# Antibody substitutions at the surface of Cas2

The target is the CRISPR-associated endonuclease Cas2 from Candidatus Aenigmatarchaeota archaeon.

Target sequence: MYLIIFQLGSDSSAMKLKINRKLNKIGARMIQKSVWTHESAQKLIEIASFIRARGGKAMVLEANVVYE

Starting antibody Fv, numbered sequentially along each chain: VH: EVQLVESGAEVKKPGASVKVSCKASGYTFTNSSMHWVRQAPGQRLEWMGWIFPDTDLTKYSQKFQDRVTITRDTSASTAYMELSSLRSEDTAIYYCARLTYYSDSDSDDSDPDALVYWGQGTLVTVSS VL: QSALTQPASVSGSPGQSITISCTGTSSDDVDSDEVSWFQQHPGKAPKLMLYDVSKRPSGVSSRFSGSKSGNTASLTISGLQAEDEADYYCSSEAIFLPYVFGGGTKLTVL

Modelled complex:
């Protein structure tokens, strides 16, 4: 499983909505605010690229659940 | 006034490389990504990649990733696109274009989240 | 090939309205709310006419409007004028294709 973690620069409500739509469209699941999980690293990387092209920060991590 | 001024036309032979420059003025160069888009004669626009000047991060189109390098010089407010191993099908006009950022302000005058400002285009001709 | 499909040409008379379509394939993620439209006159760089499907940048006439239904975005130009004669390109910032451009539509004003 993979995670995307992101932070918007000069945040806008419209940009937050765009990112949420993209994540929902690929079937990603929100773990918490600005942290989403998905089975495809590549799909998360494209969303991270979208954020980075607009001055935001984003990273995609490979993660295993150790404790729930 | 935002301006993107590209370098002059170039004639190259197959197998050579070309480096096109795009000098930006009228905005804070480091705060917007710069995109490169090409157009072969009579053909559609093709996106090649972008650079975000502050972070030096890039993204490339899969079609071009093996041959394109996008760089910048922040002190000169200039972006560069270098395309290597040129072929005749690389004959095209090469544009730089600035992605503006959509503000979350209440103002209707906020910058569009789109490629609003374009350079004049640089014709690169690849012929034997 | 991921592509946006546009008609090759459309025509209309001065004062009429015309619509140009832009359709993504089923294999593309191009049905998002992030469709842009560009006007290109011969020998000129593209000019942004619409973004986010229907938003007009400052200085673009209200004669230009946009909509989307499913995988198809539409540009409508009302009150056609001779200066509207140009090539028109749609683009989408899809999840897999940061910028995909349509093949272009040549608008002729008769």
């Amino acid at each position: 499983m993979y995670l995307i973690i992101f932070q918007l620069g000069s945040d806008s409500s419209a940009m937050k909505l765009k990112i949420n739509r993209k994540l929902n469209k690929i079937g990603a699941r929100m773990i918490q605010k600005s942290v989403w999980t998905h089975e495809s690293a590549q799909k998360l990387i494209e969303i991270a690229s979208f954020i980075r092209a607009r001055g935001g920060k984003a990273m995609v991590l490979e993660a295993n659940v150790v404790y729930e | 006034e935002v301006q993107l001024v590209e370098s002059g036309a170039e004639v190259k032979k197959p197998g050579a490389s070309v480096k096109v420059s795009c000098k930006a003025s009228g905005y804070t160069f480091t705060n917007s990504s710069m995109h490169w888009v090409r157009q072969a004669p009579g053909q559609r626009l093709e996106w090649m990649g972008w650079i975000f000047p502050d972070t030096d991060l890039t993204k490339y189109s899969q079609k071009f990733q093996d041959r394109v390098t996008i760089t910048r010089d922040t002190s000169a407010s200039t972006a560069y696109m270098e395309l290597s191993s040129l072929r005749s099908e690389d004959t095209a006009i090469y544009y730089c274009a600035r992605l503006t950022y959509y503000s979350d302000s209440d103002s209707d005058d906020s910058d569009p989240d789109a490629l609003v400002y374009w350079g004049q285009g640089t014709l690169v001709t690849v012929s034997s | 090939q991921s592509a946006l499909t546009q008609p090759a040409s459309v025509s209309g008379s001065p004062g009429q309205s015309i619509t140009i379509s832009c359709t993504g394939t089923s294999s593309d993620d191009v049905d998002s709310d992030e469709v842009s439209w560009f006007q290109q006159h011969p020998g000129k760089a593209p000019k942004l006419m619409l973004y986010d499907v229907s938003k007009r940048p400052s200085g673009v006439s209200s004669r230009f409007s946009g909509s989307k239904s499913g995988n198809t975005a539409s540009l409508t130009i009302s009150g056609l004028q001779a200066e509207d004669e140009a090539d028109y390109y749609c683009s989408s910032e899809a999840i897999f294709l940061p910028y995909v451009f349509g093949g272009g539509t040549k608008l002729t004003v008769l």

All structures and effects on binding here are computed predictions, not measurements.

## Heavy CDR3 and the surrounding loops

The first variant is heavy Y101R+Y102F. Heavy Tyr101 rests against target Met15 and Arg54, and heavy Tyr102 against target Ala14 and Met15. Set against the starting design, our initial template, its predicted binding is far inferior. The model cannot place it reliably. An arginine beside target Arg54 could be repelled, though the loss of the hydroxyl at heavy 102 may also matter.

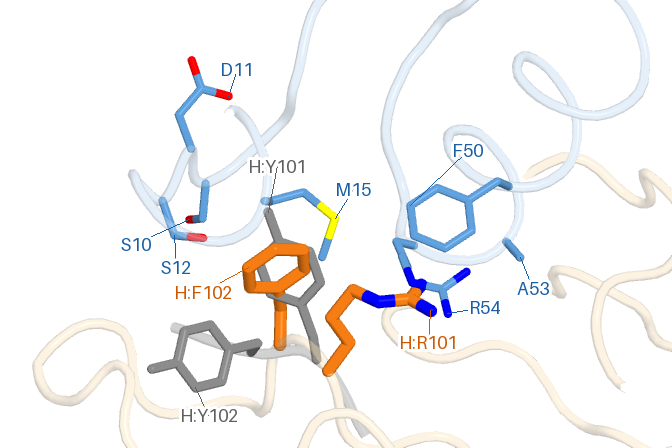
Heavy Y101R+Y102F laid onto the template's pose near target Met15 and Arg54, with old side chains gray, new ones orange and target residues blue. Throughout, dashed lines are the polar contacts of just the one model drawn; some don't hold up in repeat predictions, and the text doesn't count them.

Next is heavy F52E+Y102W with light F96W. Heavy Phe52 covers target Ala53 and Gly55, heavy Tyr102 meets target Ala14 and Met15, and light Phe96 touches target Lys43. The predicted effect on binding is strongly unfavorable. No dependable complex emerges. Putting a charge against a nonpolar patch is one plausible cost, and the bulk of the tryptophans is another.

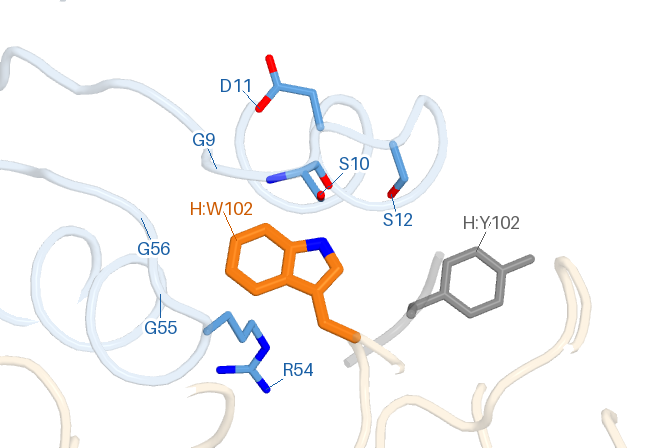
Heavy Y102W laid onto the template's pose near target Ser10, Ser12 and Arg54.

Heavy D113L replaces an aspartate that forms salt bridges with target Lys18 and Arg54. From what the model says, it likely diminishes binding a great deal. The antibody's placement becomes uncertain. Leucine is similar in size but uncharged, which suggests that these basic target residues need an acidic partner.

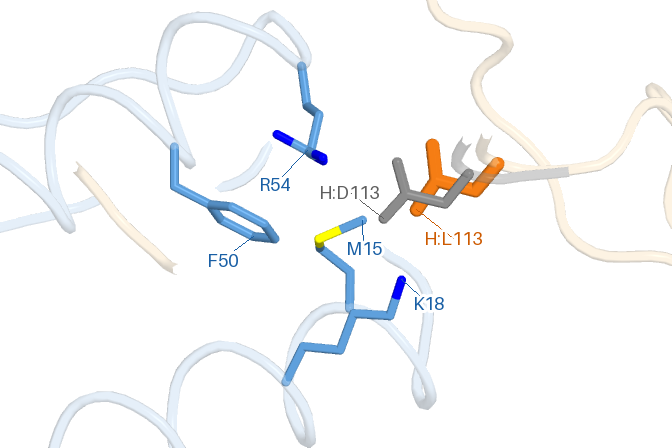
Heavy D113L laid onto the template's pose near target Lys18 and Arg54.

Heavy D113L then appears with light I95T, which removes an isoleucine touching target Ile26. Predicted binding is far weaker than the template's. The pose is again unresolved. Since heavy D113L alone does as much, we learn little about the threonine.

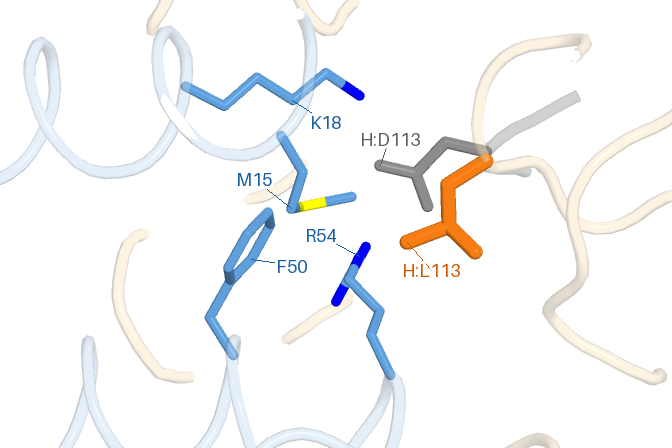
Heavy D113L from the paired variant, laid onto the template's pose near target Met15, Lys18 and Arg54.

## The light-chain loops and the region around target Lys18

Light L97T changes a CDR3 leucine with no lasting target contact. The computed effect on binding is favorable, and this variant becomes the template. The threonine makes no steady contact either, but nearby light Glu93 gains a salt bridge with target Lys22. The benefit may be indirect, through the way the loop sits.

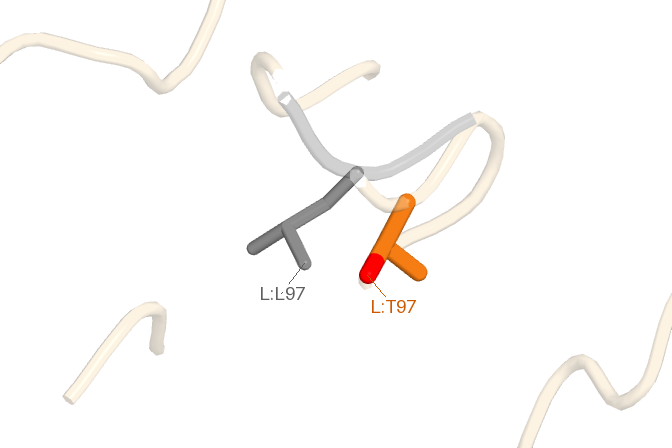
Light L97T, with no target residue close enough to be drawn.

Light D52Y+F96M alters Asp52, which pairs with target Lys18, and Phe96, which now leans on target Glu46. The model suggests much weaker binding. It finds no trustworthy arrangement for the complex. Losing an acid at target Lys18 is a reasonable suspect, but the methionine's share is unknown.

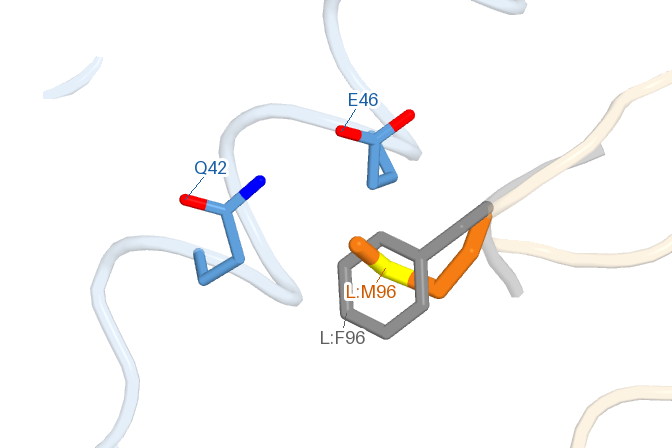
Light F96M near target Gln42 and Glu46.

In heavy W50Q+D113W, the original Trp50 lies across target Ser49, Arg52 and Ala53, while Asp113 bridges target Lys18 and Arg54 and touches Met15. Against the template, modelled binding is far inferior. The docking is unreliable here too. The variant gives up both a broad aromatic face and a negative charge, and either loss could be costly.

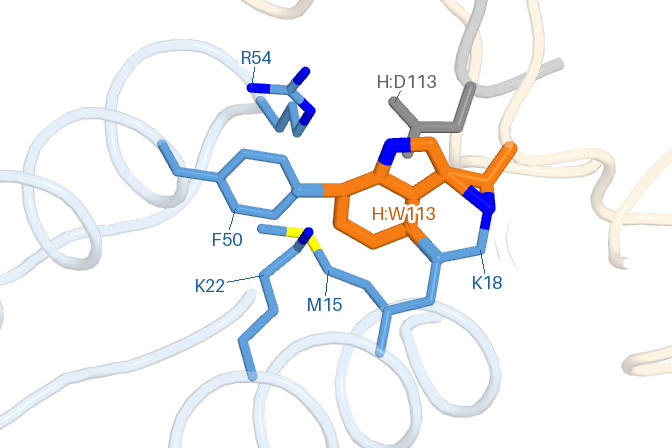
Heavy D113W near target Met15, Lys18 and Arg54.

## Heavy CDR2 and the edges of the interface

Heavy L57D+D106G changes Leu57, which lies against target Arg52, and Asp106, which has no steady contact. The predicted effect is favorable, so both substitutions enter the template. Heavy Asp57 only grazes target Arg52, heavy Gly106 stays clear, and heavy Asp113 loses its contact with target Met15. An acid near arginine could help, as could a more flexible CDR3, but the contacts do not settle it.

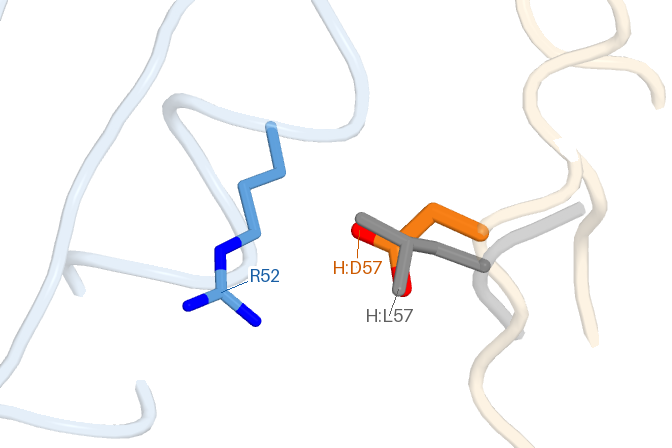
Heavy L57D beside target Arg52.

Heavy S110D replaces a CDR3 serine that has no regular contact with the target. According to the model, it likely diminishes binding, and the template stays. The aspartate finds no steady partner, while heavy Asp113 regains target Met15. These contacts do not explain the decline, but extra negative charge is evidently not always a help.

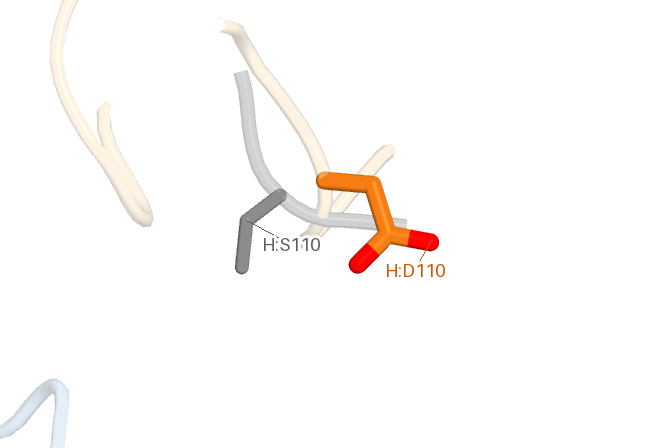
Heavy S110D, with no target residue within drawing range.

Heavy K59N removes a lysine that forms a salt bridge with target Glu46 and rests on Ser49. Its predicted binding is inferior to the template's. Asparagine just brushes target Ser49, and the bridge is gone. This position probably needs lysine's reach and positive charge.

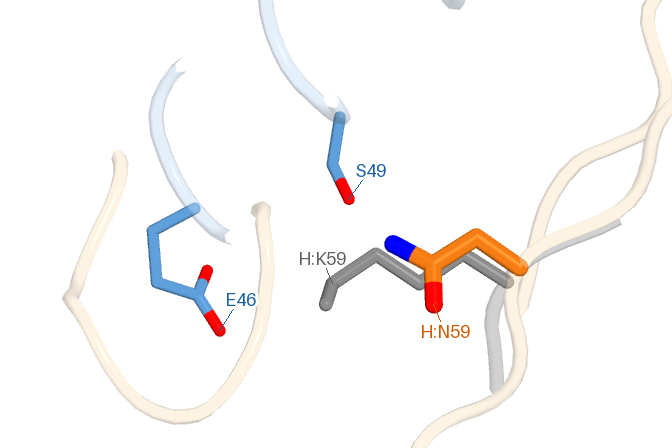
Heavy K59N near target Glu46 and Ser49.

Heavy D57E comes with light D33Q+E93W. Heavy Asp57 grazes target Arg52, light Asp33 pairs with target Arg21, and light Glu93 with target Lys22. The computed effect is strongly unfavorable. Heavy Glu57 forms a salt bridge with target Arg52, and light Trp93 reaches target Phe50 and Ala53. However, both light-chain bridges disappear, light Gln33 loses touch with the target, and heavy Trp50 leaves target Ser49. The lost charge pairs may outweigh the gains.

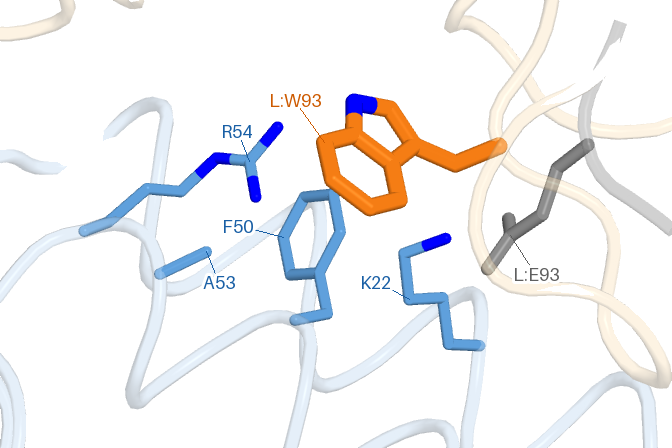
Light E93W near target Lys22, Phe50, Ala53 and Arg54.

## Light CDR1 and the heavy-chain contact loops

The next variant combines heavy Y101S with light D33E+Y99F. Heavy Tyr101 rests on target Arg54, light Asp33 bridges target Arg21, and light Tyr99 skims target Arg54. The model indicates that it likely enhances binding, and all three substitutions carry forward.

The new residues themselves touch less. Heavy Ser101 grazes target Met15 and Arg54, light Glu33 meets target Arg21 without a salt bridge, and light Phe99 has no steady contact. Elsewhere, heavy Tyr102 gains a hydrogen bond to target Lys18, and the backbones of light Ser27 and Val30 hydrogen-bond to target Lys25. The loops may fit better overall, though no single substitution can take the credit.

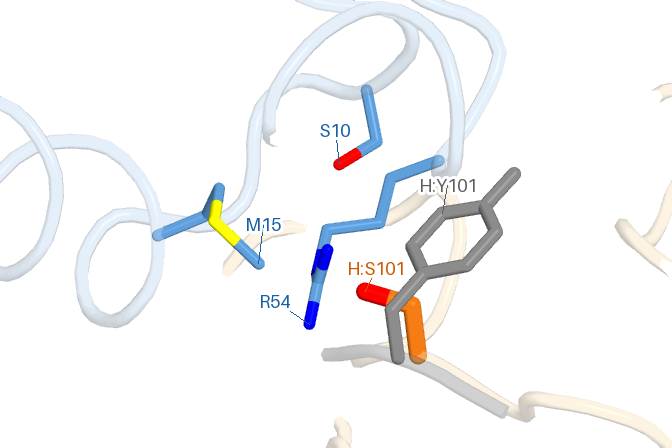
Heavy Y101S near target Ser10, Met15 and Arg54.

Heavy D104R+D113Y replaces Asp104, which lightly touches target Ser10, Asp11 and Ser12, and Asp113, the partner of target Lys18 and Arg54. Predicted binding is far inferior to the template's. The arginine makes no steady contact, and the tyrosine only brushes target Ala14 and Lys18. Heavy Tyr102 loses its hydrogen bond, although light Ile95 picks up target Glu46. As with the other replacements of heavy Asp113, the missing charge is a likely cause.

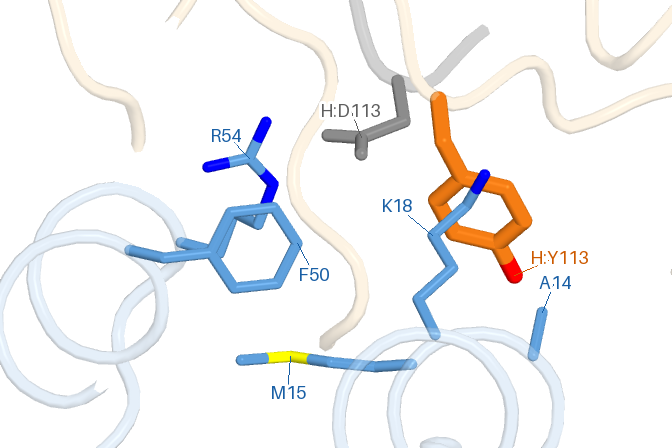
Heavy D113Y near target Ala14, Lys18 and Arg54.

Heavy K59F with light E33A removes the lysine that meets target Glu46 and Ser49 and the glutamate lying against target Arg21. The modelled effect is strongly unfavorable. Phenylalanine keeps the target Ser49 contact but cannot form the salt bridge, and alanine loses contact.

Light CDR1 also rearranges: Asp31 trades its bridge to target Arg21 for one to Lys25, and the backbone hydrogen bonds vanish. Light Ser32 and Glu93 gain contacts with target Lys25 and Phe50, respectively, apparently too little to compensate.

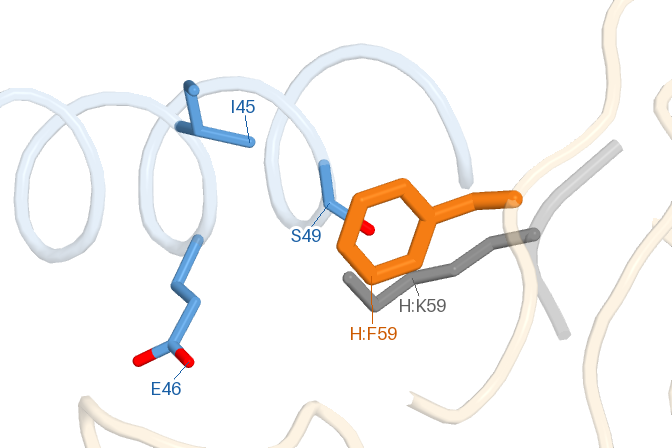
Heavy K59F near target Ile45, Glu46 and Ser49.

Heavy D57H+S103F changes Asp57, which in this template forms a salt bridge with target Arg52, and Ser103, which skims target Ser12. Going by the model, it likely diminishes binding. Histidine touches target Arg52 without the bridge. Phenylalanine nestles among target Leu8, Met15, Ile19, Ile51, Arg54 and Gly56, with backbone hydrogen bonds to target Ser10 and Arg54. Meanwhile, heavy Tyr102 shifts to target Gly55, giving up Ala14, Met15 and its hydrogen bond to Lys18. That shift or the lost bridge may cancel the benefit of the new hydrophobic contacts.

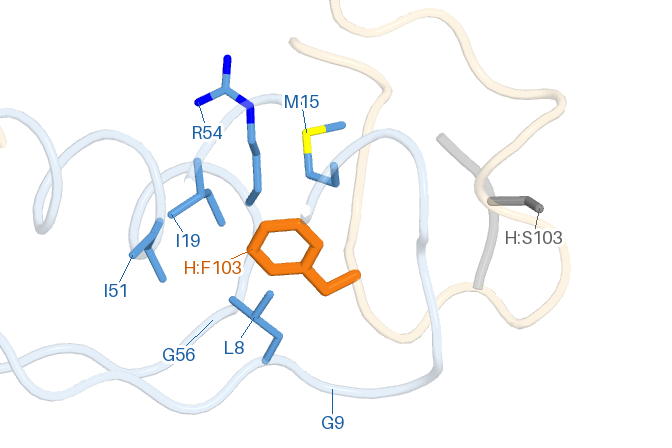
Heavy S103F among target Leu8, Met15, Ile19 and Ile51, with the old binder laid onto the new pose.

Heavy L99S shortens a leucine that sits against target Ala53 and Arg54. Compared with the template, predicted binding is far weaker. Serine makes no steady contact, heavy Ser33 and Phe52 lose their packing against target Ala53, and heavy Tyr102 trades packing against target Lys18 for Arg54. The leucine probably supports this whole cluster.

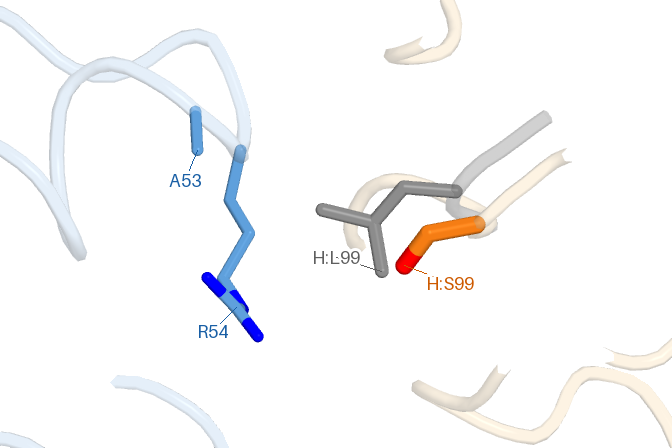
Heavy L99S near target Ala53 and Arg54.

## The whole interface

The best design carries heavy L57D+Y101S+D106G and light D33E+L97T+Y99F. It is predicted to bind far better than the start, with a confidently modelled interface.

Final sequence: VH: EVQLVESGAEVKKPGASVKVSCKASGYTFTNSSMHWVRQAPGQRLEWMGWIFPDTDDTKYSQKFQDRVTITRDTSASTAYMELSSLRSEDTAIYYCARLTSYSDSGSDDSDPDALVYWGQGTLVTVSS VL: QSALTQPASVSGSPGQSITISCTGTSSDDVDSEEVSWFQQHPGKAPKLMLYDVSKRPSGVSSRFSGSKSGNTASLTISGLQAEDEADYYCSSEAIFTPFVFGGGTKLTVL

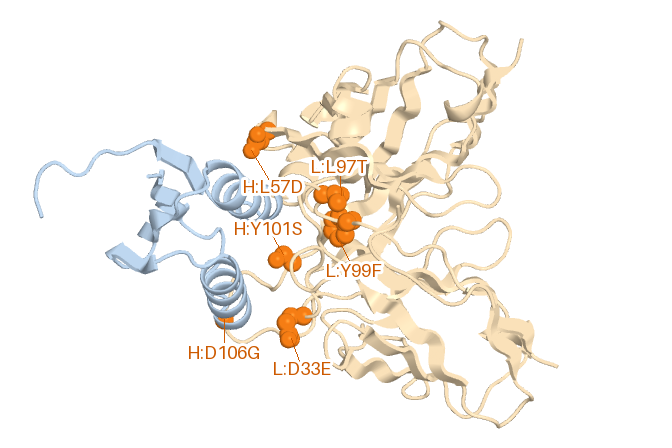
The final complex, with the target pale blue, the binder pale orange and side chains that differ from the start as orange spheres.

The predictions favor a nonpolar cluster around target Ala53, formed by heavy Leu99, Trp50 and Phe52, with heavy Ser33 hydrogen-bonding to the target backbone. Beside it, they favor acids placed against specific basic residues. Heavy Asp113 serves target Lys18 and Arg54, and heavy Asp57 serves target Arg52. Light Asp52 also meets target Lys18, while light Asp31, Glu34 and Glu93 cover target Arg21 and Lys22 between them.

Target Glu46 calls for the opposite charge, supplied by heavy Lys59. Heavy Tyr102 offers a ring to target Ala14 and Met15 and a hydrogen bond to Lys18, and a small polar residue suits light 97.

The clearest things to avoid, each predicted to weaken binding on its own, are leucine in place of heavy Asp113, serine for heavy Leu99, asparagine for heavy Lys59 and an unpartnered acid at heavy 110. Evidence for most other positions comes from combined substitutions or contacts alone, and there the predictions favor preserving charge pairs over trading them for larger aromatic contacts.